Biochemist: How does the starting nanobody sit on its target, a putative bacterial pre-16S rRNA nuclease?

Target: MGRILAIDFGKKHIGLAVSDETKTIATGLDTLSYHNKKEVIEKLKQIVKDKEVEKIVLGYPISMSGKITKIGLEVLEFKKFLEQNLSLKIELLDERLTTEISKRIVEQVRRKPTPPKALLDKLSAIIMLQDYLSQIKK

Starting nanobody: QVQLQESGGGLVQAGGSLRLSCAGSGRLDDFIFIAWFRQAPGKEREFVSSIYIGFGLKVYRDSVKGRFTIARDNAANAVYLQMNSLKPEDTAVYYCAAQDLDTFKMYWGQGTQVTVSS

Folding the sequences together gives this model.
Amino acid sequence: MGRILAIDFGKKHIGLAVSDETKTIATGLDTLSYHNKKEVIEKLKQIVKDKEVEKIVLGYPISMSGKITKIGLEVLEFKKFLEQNLSLKIELLDERLTTEISKRIVEQVRRKPTPPKALLDKLSAIIMLQDYLSQIKK
Amino acid sequence: QVQLQESGGGLVQAGGSLRLSCAGSGRLDDFIFIAWFRQAPGKEREFVSSIYIGFGLKVYRDSVKGRFTIARDNAANAVYLQMNSLKPEDTAVYYCAAQDLDTFKMYWGQGTQVTVSS
Repeated sequence: MGRILAIDFGKKHIGLAVSDETKTIATGLDTLSYHNKKEVIEKLKQIVKDKEVEKIVLGYPISMSGKITKIGLEVLEFKKFLEQNLSLKIELLDERLTTEISKRIVEQVRRKPTPPKALLDKLSAIIMLQDYLSQIKK
Repeated sequence: QVQLQESGGGLVQAGGSLRLSCAGSGRLDDFIFIAWFRQAPGKEREFVSSIYIGFGLKVYRDSVKGRFTIARDNAANAVYLQMNSLKPEDTAVYYCAAQDLDTFKMYWGQGTQVTVSS
């Protein structure tokens, strides 16, 4: 029984979250900073091995108008790159709802004495994966 | 450095109830979630239940749905797990776990024993 790894291929960093073995709860992993695709794939291979990942879900940002964005095209290229370098199923997930949930969480904890900046980027992979896990359990 | 402390474990007969509590050295709002895991002898640690602190989403493993309830207690700055209709297969060491909102570091408690006799 393997785990599911969620990837949010984003603007400055790659956000990561992983499930437990029963595919029930999502936990966050440290984000990846990268300078080139080779470094990213090496780090992802290590995570896949260490966490015994069987499947990757990759966030796919669609604009609210339904048009493919520039970042969306980059995600499609990244998916192709992962497929060429990993022997795992890679599924695209629509992250429009995940982003909205992340904003709600940030708004709810805004009253912290020192609210964390850029919280949405940190949380997006976790929320996306948790939503996915809830859907597959039905 | 966050420290988590479980309490409320013990011995109970089948059909009985226990309430576990998890208190941390930090504020609950500093965490993404608080979760309970359990480990029976000779078995791998397994997820039981969690609560996402920010918007209150509660998650349960299928085998405990309807019997276990997770909730936050703001006055005590703690999360509890109410375990009703306990069965012998619920016997395990129960661990509290939390993920820090800012660092994503996972913290684990030392565990509390729950024993359900026939």

Structural biologist: The structures and binding effects here are all predicted rather than measured. Numbering is sequential along each chain. The binder's CDR2 rests Phe55 on the target's helical Ile101, Ile105 and Ile127, while its CDR3 sets Leu101 against target Leu119 and Leu123. Binder Phe33 and Phe47 cover Ile25 in a target loop, and binder Tyr52 and Gln99 hydrogen-bond to the adjoining strand. This is our template until something improves on it.

Biochemist: What do D30G and F55K do together?

Structural biologist: The modelled interaction gets far weaker. Glycine cannot keep Asp30's salt bridge to target Lys112, and lysine puts a charge where Phe55 meets the target's isoleucines. No reliable pose emerges, and either change could be responsible.

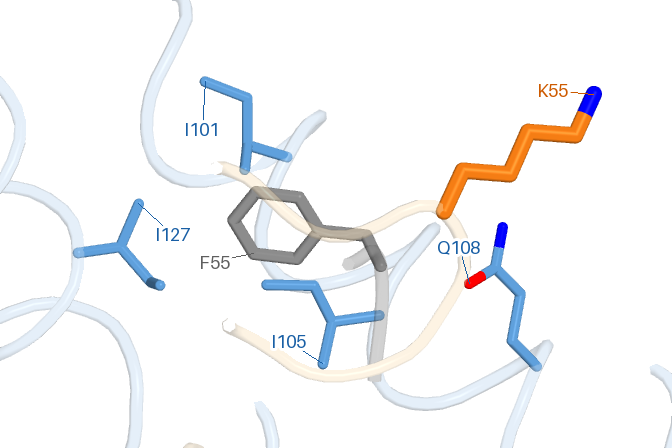
F55K near target Ile101, Ile105 and Ile127, with the old side chain gray, the new one orange and target residues blue. In every panel, a dashed line is a polar contact in that particular model; the text counts only contacts that most of the models share.

Biochemist: And F104K?

Structural biologist: It weakens the modelled interaction. In CDR3, Phe104 lies against target Gly28, Leu29, Lys122 and Ile126. Losing that ring may be costly here, though the lysine's placement is uncertain.

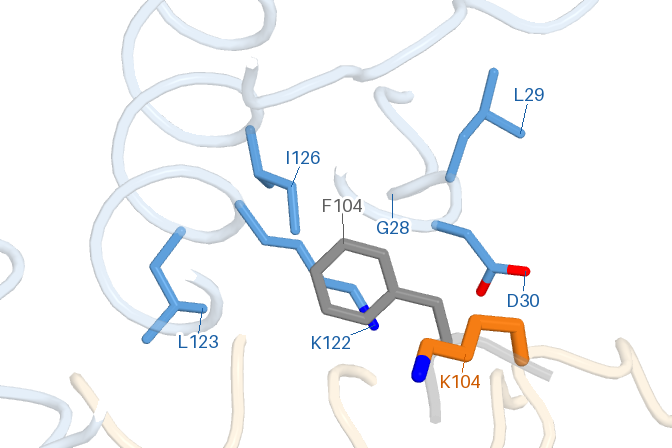
F104K beside target Gly28, Leu29, Lys122 and Ile126.

Biochemist: What about R27Y, D29W and A35W in CDR1?

Structural biologist: The modelled interaction is weaker. Arg27 and Asp29 only graze target Lys112, as Ala35 does target Ile25. Large aromatics may not fit, but there is no dependable pose to show it.

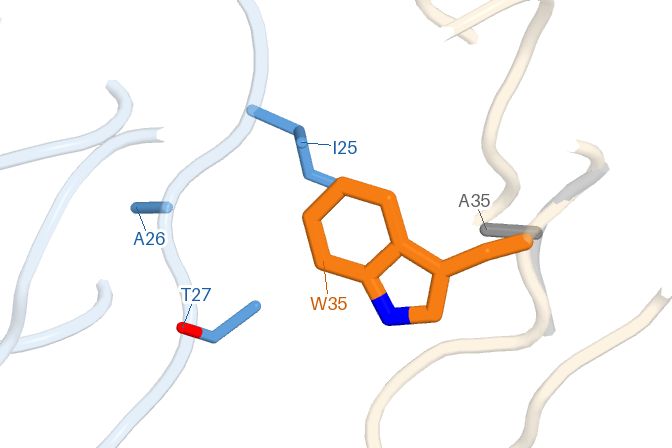
A35W laid onto the template's pose, near target Ile25, Ala26 and Thr27.

Biochemist: How about F55Y with L57K?

Structural biologist: The modelled interaction gets stronger, and this design becomes the template. Tyr55 keeps the isoleucine contacts and adds a hydrogen bond to target Asp131. Lys57 leans on target Gln130, as leucine does, and forms a salt bridge with that same aspartate. Either change may help by adding a polar partner while preserving packing.

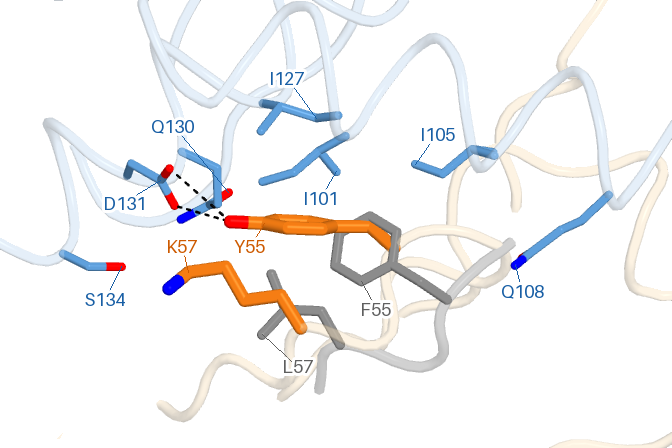
F55Y and L57K with target Ile101, Ile105, Ile127, Gln130 and Asp131.

Biochemist: What follows from Y52F and Y55D?

Structural biologist: A much weaker modelled interaction, with no trustworthy pose. Tyr52 hydrogen-bonds to target Gln130 and the Ala26 backbone, and phenylalanine lacks its hydroxyl. Asp55 would bring negative charge to the target's isoleucines and Asp131. Both plausibly hurt.

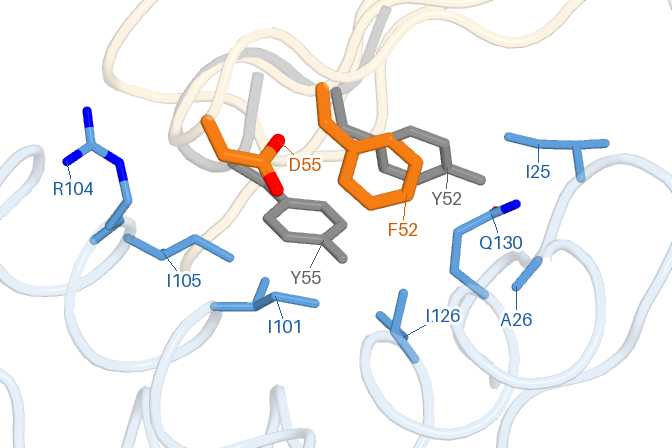
Y52F and Y55D near target Ala26, Ile101, Ile105 and Gln130.

Biochemist: And I32V, G54Y and F104I?

Structural biologist: Together they strengthen the modelled interaction, giving a new template. Gly54 hardly reaches the target, whereas Tyr54 rests on its Val109. Val32 keeps Ile32's contact with target Ile126 and also meets Leu123. Ile104 retains target Leu29 and picks up Asp30, giving up the phenylalanine's other partners. Better coverage of the hydrophobic helices may explain the gain, but no single change can be credited.

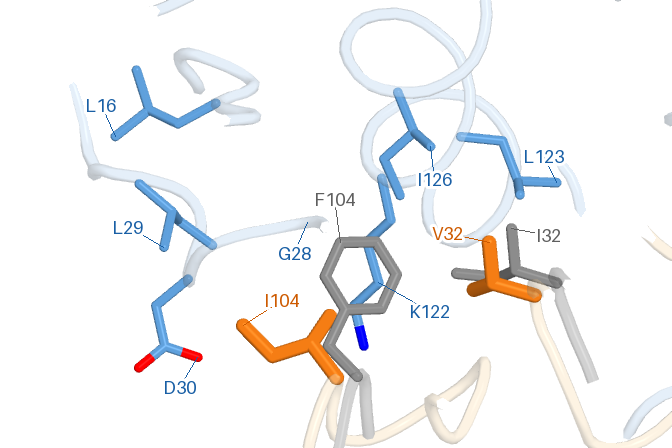
F104I and I32V among target Leu29, Asp30, Leu123 and Ile126.

Biochemist: What does Y54H do?

Structural biologist: The modelled interaction weakens. Histidine still touches target Val109 and adds Ile105, but binder Asp30 loses its salt bridge to target Lys112. Perhaps the smaller, more polar ring suits this greasy surface less well.

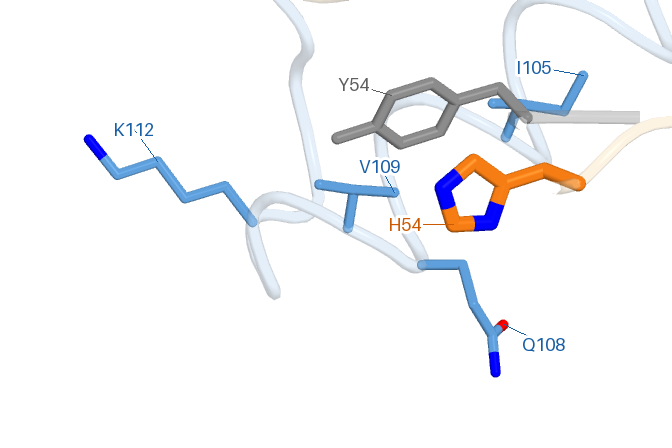
Y54H beside target Ile105, Val109 and Lys112.

Biochemist: And Y52R?

Structural biologist: That makes the modelled interaction far weaker. Besides its hydrogen bonds, Tyr52 fits against target Ile126 and Gln130. Flexible, charged arginine probably cannot do both jobs, although its pose is unresolved.

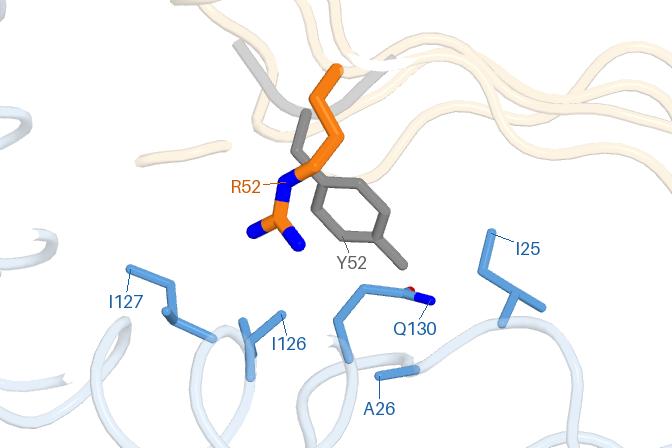
Y52R near target Ala26, Ile126 and Gln130.

Biochemist: How does L101F fare?

Structural biologist: The modelled interaction becomes much weaker. Phenylalanine keeps leucine's partners, target Leu119 and Leu123, and reaches Val109 and Lys112 too. However, binder Asp30 loses its salt bridge, and binder Asp102 its hydrogen bond to target Thr114. The extra bulk may disturb its neighbours.

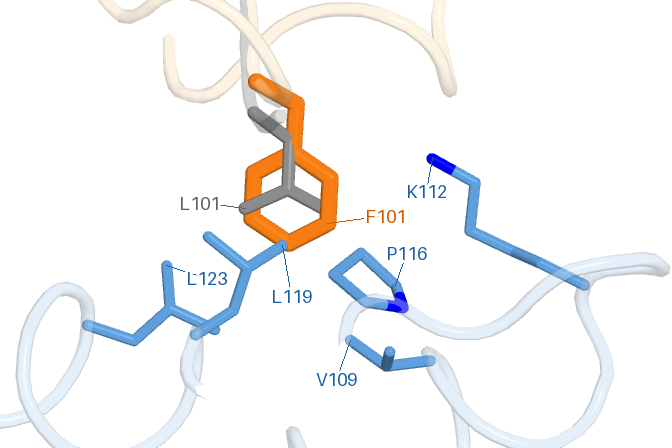
L101F among target Val109, Lys112, Leu119 and Leu123.

Biochemist: What about I104K?

Structural biologist: The modelled interaction comes out stronger, so this is now the template. Lys104 lies along target Gly28 and Leu29, where isoleucine meets Leu29 and Asp30. Binder Asp29 takes over the bridge to target Lys112, and Tyr54 and Tyr55 gain target Leu119 and Gln130, respectively. Lysine is unfavorable here in the starting design, so its value seems to depend on what it replaces and what surrounds it.

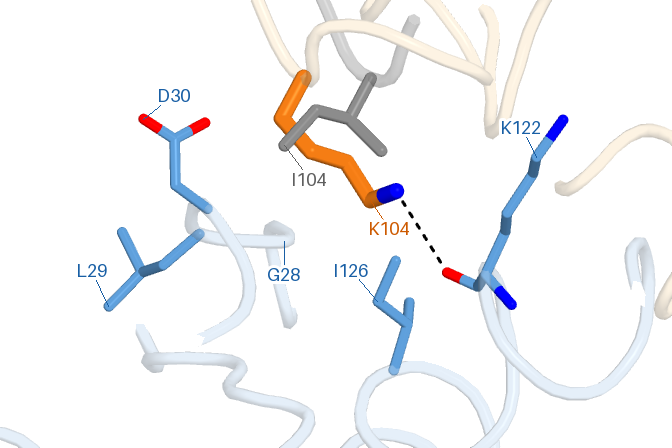
I104K beside target Gly28, Leu29 and Asp30.

Biochemist: And Q99Y?

Structural biologist: It leaves the modelled interaction far weaker, with no convincing pose. Gln99 nestles against target Gly28 and hydrogen-bonds to its backbone, a geometry that a bulky ring probably cannot reproduce.

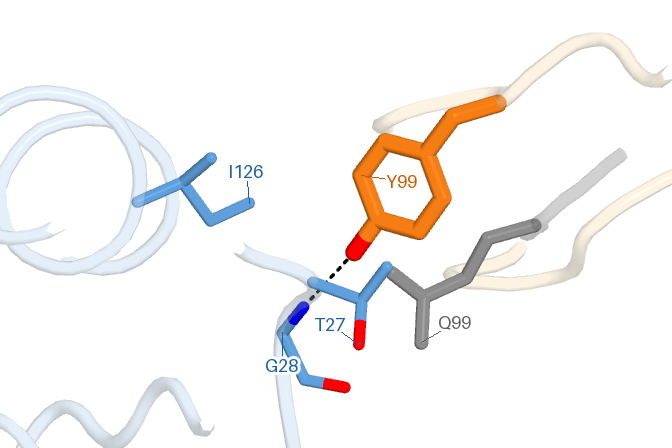
Q99Y near target Thr27, Gly28 and Ile126.

Biochemist: What happens with F33Q and K57Q?

Structural biologist: The modelled interaction weakens sharply. Gln33 gains a hydrogen bond to the target's Ala26 backbone but gives up Phe33's packing against target Ile25 and Thr27. In this template Lys57 only skims target Gln130 and Ser134, as does Gln57, so the lost ring is the likelier cause.

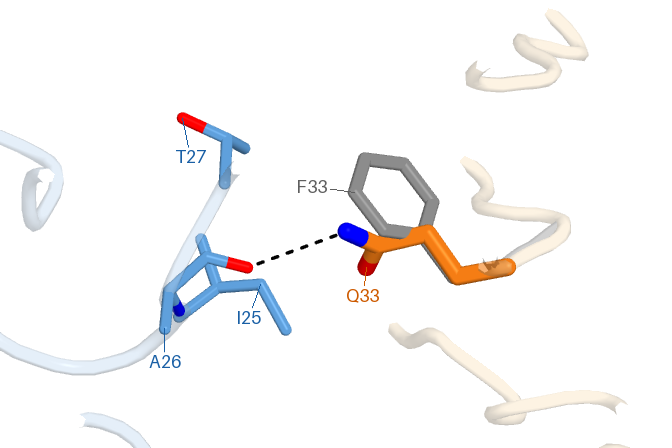
F33Q alongside target Ile25, Ala26 and Thr27.

Biochemist: And D29E with L101Q?

Structural biologist: Here the modelled interaction is much weaker, and the pose uncertain. Glutamate keeps the charge that pairs Asp29 with target Lys112, whereas glutamine puts a polar group where Leu101 meets target Leu119, Lys122 and Leu123. That suggests, without isolating it, a need for hydrophobicity at binder position 101.

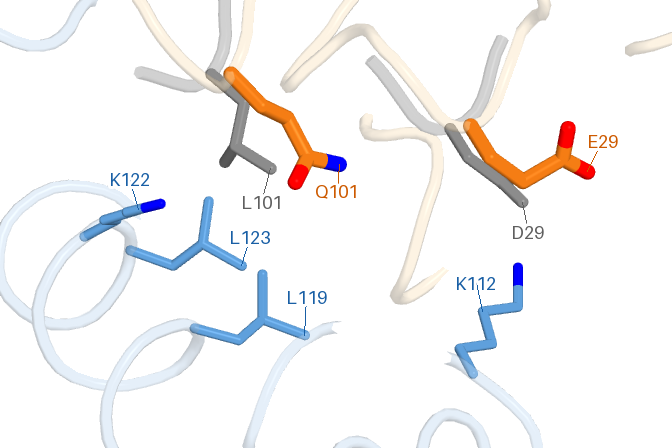
L101Q and D29E laid onto the template's pose, near target Lys112, Leu119 and Leu123.

Biochemist: What of V32Y, Y54D and Y55R?

Structural biologist: They greatly weaken the modelled interaction. Tyrosine may crowd Val32's place against target Leu123 and Ile126, while charges replace both CDR2 rings on largely hydrophobic helices. Without a credible pose, these remain inferences.

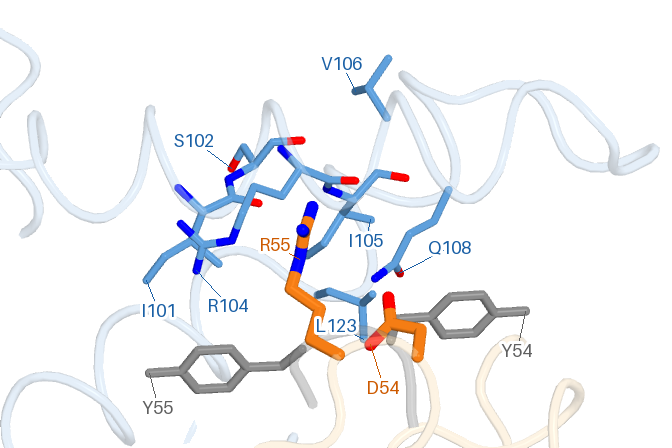
Y54D and Y55R laid onto the template's pose, near target Ile101, Ile105 and Leu123.

Biochemist: How about Y54L and Y55M?

Structural biologist: The modelled interaction gets far weaker. Leu54 keeps target Val109 but loses Leu119 and Leu123. Met55 keeps target Ile127 and trades Ile101 and Gln130 for Ile105. Hydrophobicity alone seems insufficient, and the breadth of one or both rings may matter.

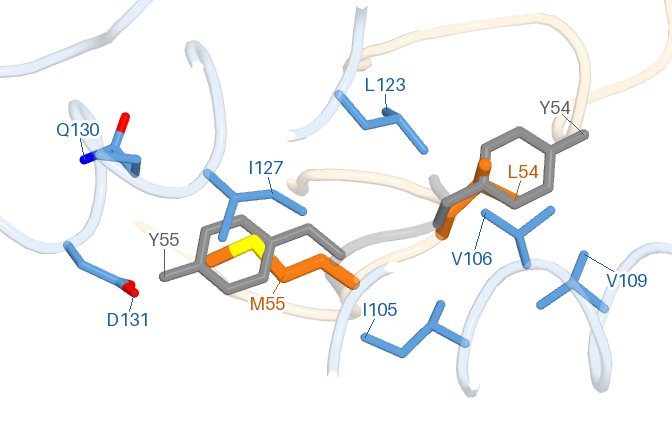
Y54L and Y55M among target Ile105, Val109, Leu123 and Ile127.

Biochemist: And A35L with Y52P?

Structural biologist: A far weaker modelled interaction results, with no clear pose. Proline cannot supply Tyr52's hydrogen bonds and may distort CDR2, while leucine adds bulk where Ala35 just brushes target Ile25.

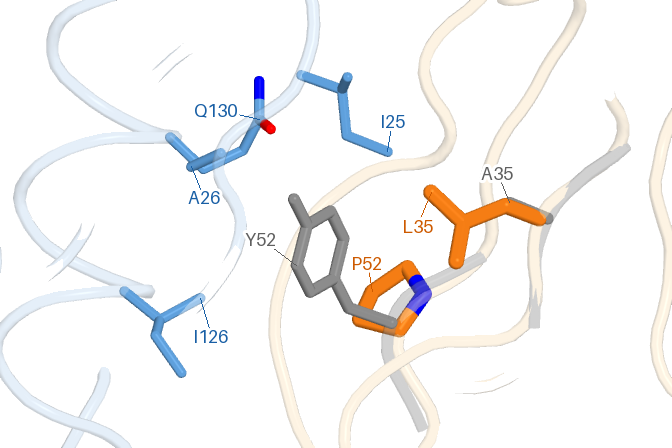
Y52P and A35L laid onto the template's pose, near target Ile25, Ala26 and Gln130.

Biochemist: Which design is best overall?

Structural biologist: The one carrying I32V, G54Y, F55Y, L57K and F104K, that lysine arriving by way of isoleucine. Its modelled interaction is far stronger than the starting design's, and its interface is confidently predicted.

Final nanobody: QVQLQESGGGLVQAGGSLRLSCAGSGRLDDFVFIAWFRQAPGKEREFVSSIYIYYGKKVYRDSVKGRFTIARDNAANAVYLQMNSLKPEDTAVYYCAAQDLDTKKMYWGQGTQVTVSS

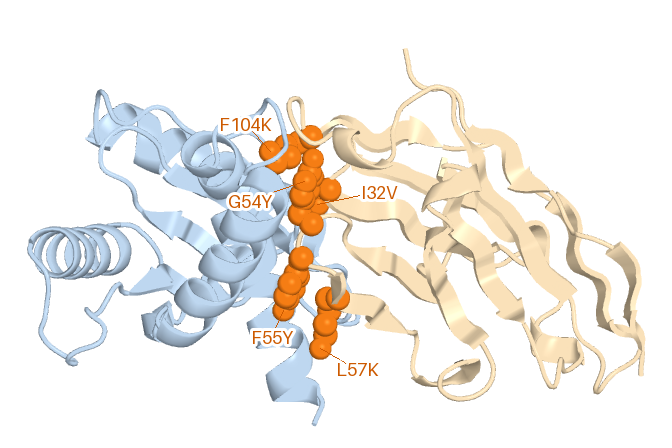
The whole final complex, with the target pale blue, the binder pale orange and side chains that differ from the start as orange spheres.

Biochemist: So what does this target want from a binder?

Structural biologist: The predictions favor broad coverage of its hydrophobic helices, with tyrosines at binder positions 54 and 55, valine at 32 and leucine at 101. Along the target's loop and strand, they favor binder Phe33 covering Ile25, with binder Tyr52 and Gln99 hydrogen-bonding to the backbone. Lysine suits binder position 104 in the later setting, while individual salt bridges come and go and appear less decisive. The predictions argue against charge on the hydrophobic patch, extra bulk at binder positions 99 and 101, and replacing Tyr52.